# Mutating a minibinder against NinB

The binder covered a largely helical surface of the Moraxella NinB protein, where isoleucine, valine and leucine side chains lay among polar and charged ones.

Target sequence: MNQRFRLLNLDIFKACTDEILARFTKSDKPVNVIITDDDETRSHAQNRLYWLWLTQIGDAWGQDKDSLHIDFKRRFLSRIYLRDGTDTRLNDCLPSLQIVKQTAGTAVYEAIAQQIASGISTTKASTKQMTEYLNDIYAFCYGRGLLLQIPSDLEWVCTKS

Starting binder, 84 residues: NEEEREERRRKIERALEALMRVVEELLGKDPEAASKPIRLFLNLLLFFAEEAEDDGGESDEEEREENREFIDYWRKKLAAILAQ

All structures and effects described here came from computation, not experiment. Each mutant was made from, and compared with, the best design so far, called the parent sequence. Mutated positions always belong to the binder.

## L26F

The mutation was L to F at position 26, in helix 1, where leucine rested against target T103. Far weaker binding was computed, and the parent sequence was kept. No reliable bound arrangement emerged, perhaps because the ring was too bulky for this spot.

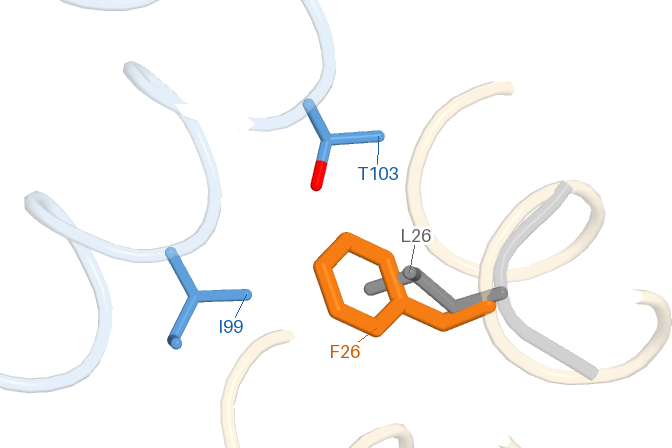
L26F overlaid on the parent's pose near target I99 and T103, with the old side chain gray, the new one orange and target residues blue. The close-ups each come from a single predicted structure, whose polar contacts are dashed; a bond that most other predictions lack is treated as absent in the text.

## E4R, R8K, V23A and W74Y

This mutant combined E to R at position 4, R to K at 8, V to A at 23 and W to Y at 74. E4 lay against the like-charged target D64, while R8 touched target I70 and hydrogen-bonded to Q115. The other two had no lasting target contact.

The mutant was predicted to associate far less readily and was dropped. It could not be placed with confidence, so any benefit from relieving the charge repulsion remained unknown.

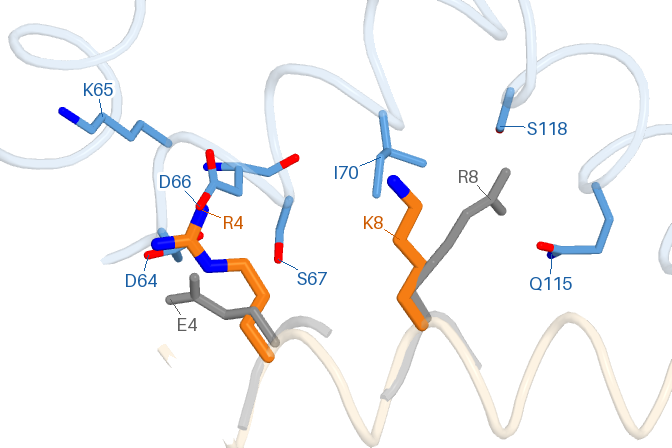
E4R and R8K overlaid on the parent's pose near target D64, I70 and Q115.

## R8Y, A15E, L26F and F47E

The mutations were R to Y at position 8, A to E at 15, L to F at 26 and F to E at 47. On the target, R8 had met I70 and Q115, A15 had met I112, and L26 had met T103. F47, in helix 2, covered a target patch including L90, I116 and I120.

With these applied, contact with the target was expected to weaken sharply, and the parent sequence stayed. No dependable complex was found. Burying carboxylates against hydrophobic residues may have been costly, although L26F had already done great harm alone.

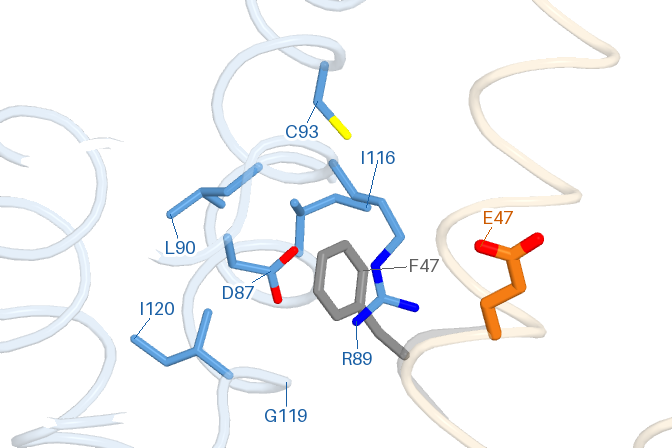
F47E overlaid on the parent's pose among target D87, R89, L90 and I116.

## L19F

L to F at position 19 replaced a helix 1 leucine that leaned on target I112. Owing to this mutation, the modelled complex weakened greatly, and leucine was retained. The binder's placement became uncertain, possibly because a rigid ring could not fit where the branched chain had.

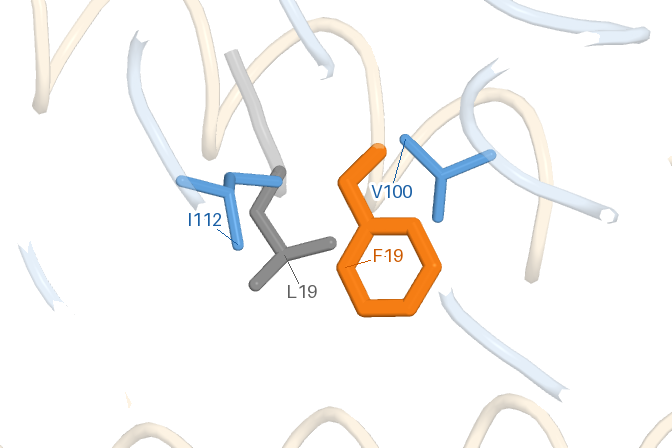
L19F beside target V100 and I112.

## K11Y

K to Y at position 11 altered a helix 1 residue that only grazed target Q115. The mutation pushed predicted binding far downward and was discarded. No convincing arrangement remained, a loss that lysine's slight contact did not explain.

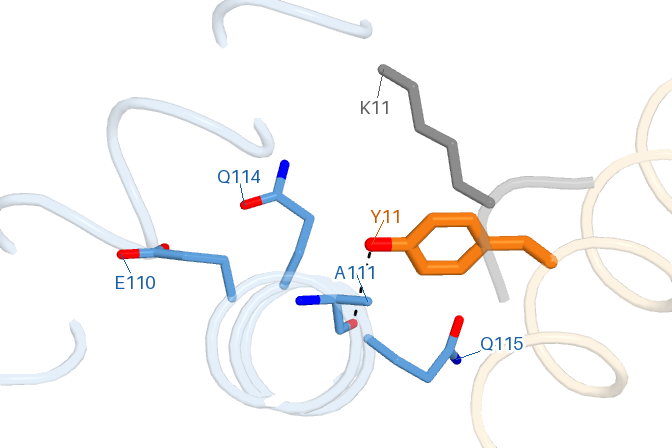
K11Y near target E110, Q114 and Q115.

## E25D

E to D at position 25 shortened a helix 1 side chain lying against target T103. Much weaker binding was computed, so glutamate stayed. The mutant had no settled position on the target. Since the charge was conserved, shorter reach or aspartate's poorer fit in helices may have mattered.

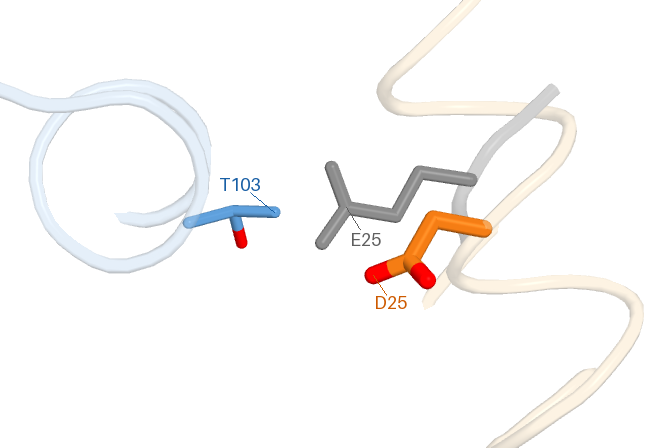
E25D beside target T103.

## E4D, P37K, L40F and L44Q

This mutant carried E to D at position 4, P to K at 37, L to F at 40 and L to Q at 44. E4 had adjoined target D64, and P37 target I99. In helix 2, L40 sat among target C93, S96, L97, I112 and I116, with L44 against target Q115 and I116.

Association was predicted to be far poorer, and the mutant was set aside. No trustworthy contacts could be read. Crowding at 40 or polarity at 44 could have spoiled the hydrophobic center, but neither was tested alone.

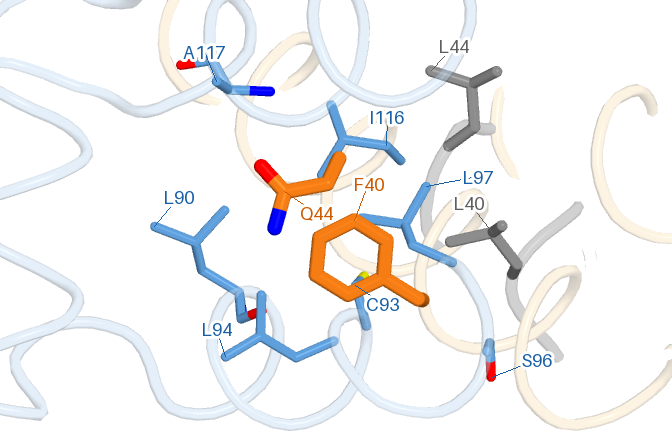
L40F and L44Q overlaid on the parent's pose near target C93, S96, L97 and I116.

## A15Y

A to Y at position 15 enlarged a helix 1 residue that touched target I112. With tyrosine there, contact was expected to weaken severely, so alanine remained. The binder found no clear seat, suggesting too little room for a large ring.

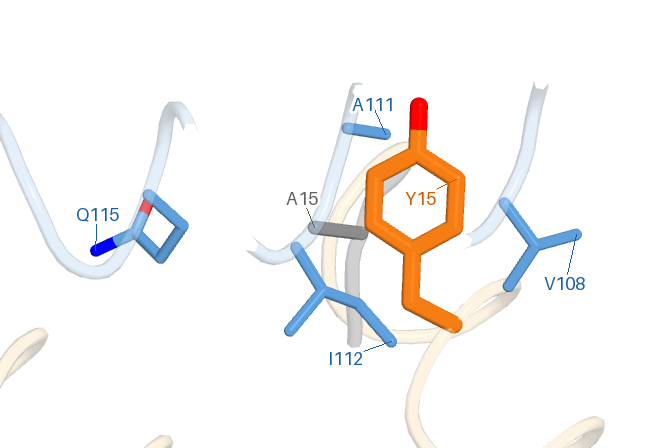
A15Y among target V108, A111, I112 and Q115.

## N43E, L44A, L46Y and E51R

Helix 2 received N to E at position 43, L to A at 44, L to Y at 46 and E to R at 51. N43 had contacted target C93, and L44 target Q115 and I116. L46 merely brushed target R89, as E51 did target I70, S118 and G119.

Together these left the modelled complex far weaker, and none was kept. Its geometry was unresolved. Losing leucine's hydrophobic bulk at 44 was one plausible cause among several.

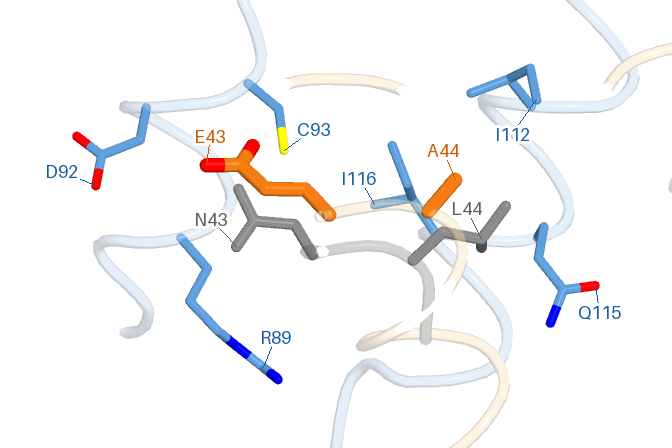
N43E and L44A near target C93, Q115 and I116.

## K11S, A18Y, L19W and K36S

The mutations were K to S at position 11, A to Y at 18, L to W at 19 and K to S at 36. K11 had skimmed target Q115, and A18 target V108 and I112. L19 pressed on target I112, while K36 lay along target P95, S96 and I99, with a backbone hydrogen bond to S96.

The set drove predicted binding steeply downward and was abandoned. No credible pose appeared. Tryptophan may have crowded position 19, as phenylalanine seemed to, though its share could not be separated.

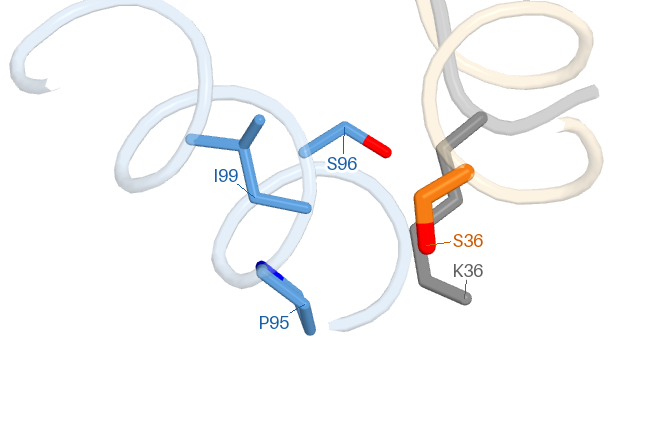
K36S beside target P95, S96 and I99.

## I12R

I to R at position 12 changed a helix 1 residue in light contact with target Q115. Tighter binding was computed, and this mutant became the parent sequence.

Arginine also only grazed Q115, but elsewhere A18 gained contact with target V108, F48 met target Q115, and D54 hydrogen-bonded to target S121. The binder lost R8's hydrogen bond, A15's contact with target I112 and L40's with target I116. The benefit was probably indirect, arising from a small shift in seating.

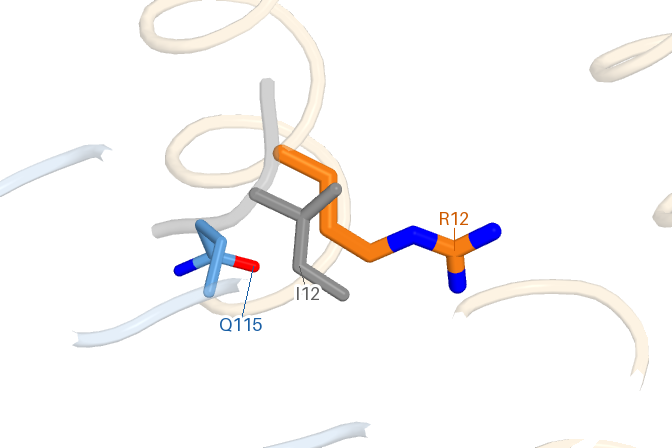
I12R beside target Q115.

## P37V, N43F, E51N and G57A

This mutant added P to V at position 37, N to F at 43, E to N at 51 and G to A at 57. P37 rested on target I99. N43 by then only brushed target R89, D92 and C93, as E51 did target S118 and G119. G57, in a loop, made no consistent contact.

The mutant was predicted to associate more readily, and all four mutations were carried forward. V37 reached target I99 and V100, and F43 lay against target R89, C93 and I116, while contacts at 51 and 57 changed little. A33 gained target I99, though A18, K36 and L40 each lost a contact. Broader hydrophobic coverage likely helped, but no single mutation could be credited.

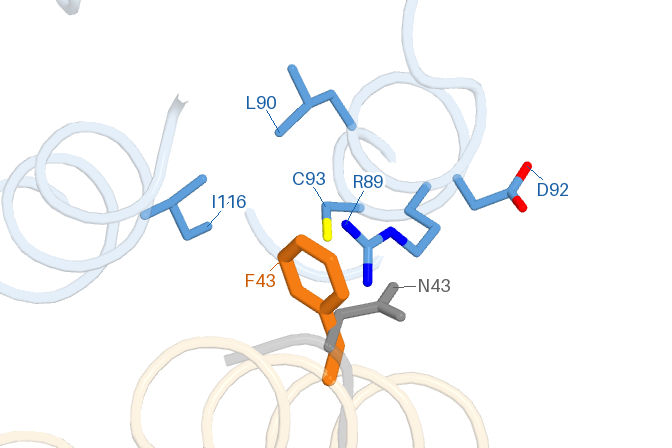
N43F among target R89, C93 and I116.

## E4D, V22A, F43W and F48A

The mutations were E to D at position 4, V to A at 22, F to W at 43 and F to A at 48. E4 lay near target D64 and D66, V22 on target T103, F43 on target R89, C93 and I116, and F48 on target Q115.

Once these were applied, contact was expected to weaken greatly, so the parent sequence stood. D4 remained near target D64, A22 scarcely reached target T103, W43 kept only target C93, and A48 lost contact. This thinner packing presumably outweighed new contacts from R12 to target Q115 and A18 to target V108.

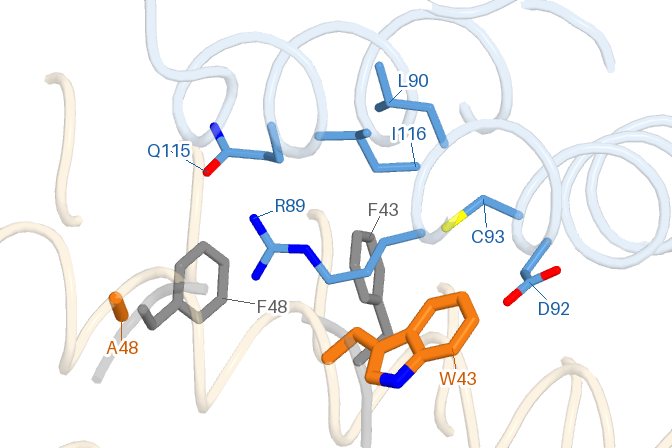
F43W and F48A near target R89, C93, Q115 and I116.

## F47I

F to I at position 47 exchanged the helix 2 ring covering target R89, L90, I116 and G119. The mutation pushed predicted binding upward and entered the parent sequence.

Isoleucine kept only target I116 and G119. However, binder A18, L19 and L40 gained target V108, V100 and I112, respectively, while L40 lost target C93 and F43 lost target I116. A smaller, still hydrophobic side chain may have let helix 1 settle closer.

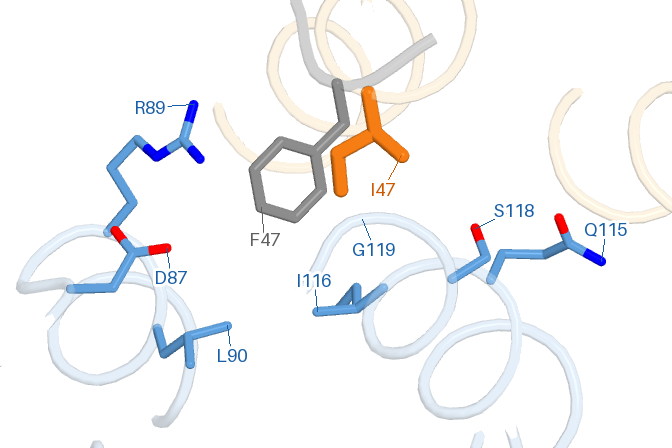
F47I near target R89, L90, I116 and G119.

## L45Y

L to Y at position 45 replaced a helix 2 residue with no sustained target contact. Weaker binding was computed, and leucine was kept. Tyrosine did not engage the target either. L40 gained target L97 and F43 regained target I116, but A18 and L19 lost target V108 and V100, hinting at an indirect shift that cost helix 1 some grip.

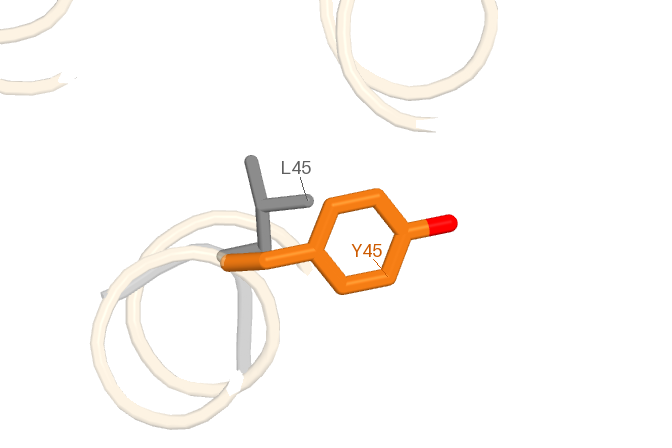
L45Y, with no target residue close enough to draw.

## The resulting design

The best design was the F47I mutant, which also carried I12R, P37V, N43F, E51N and G57A. It had a confidently modelled interface and was predicted to bind far better than the start.

Final sequence: NEEEREERRRKRERALEALMRVVEELLGKDPEAASKVIRLFLFLLLIFAENAEDDGAESDEEEREENREFIDYWRKKLAAILAQ

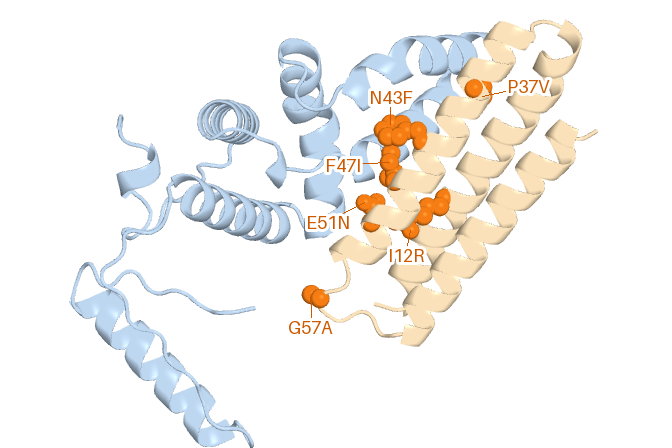
The final complex, with the target pale blue, the binder pale orange and side chains that differ from the start as orange spheres.

## What NinB wanted from a binder

The predictions favored a hydrophobic face on helix 2. Binder A33 and V37 covered target I99, while the aliphatic L40, L44 and I47 gathered around target I116. Phenylalanine served at 43, against target R89 and C93, and at 48, against target Q115. Helix 1 supplied modest nonpolar side chains, with A18 on target V108, L19 on target V100 and I112, and V22 on target T103.

Polar residues lined the edges: E25 touched target T103, K36 and N51 hydrogen-bonded to target S96 and S118, respectively, and E50 formed a salt bridge with target R89. Arginine was preferred to isoleucine at 12 despite little direct contact.

The predictions disfavored the aromatic replacements tried at 11, 15, 19, 26 and 45, and aspartate at 25. Less certainly, because those mutations came in groups, they also argued against charge at 47, tryptophan at 43, and shrinking the side chains at 22, 44 and 48.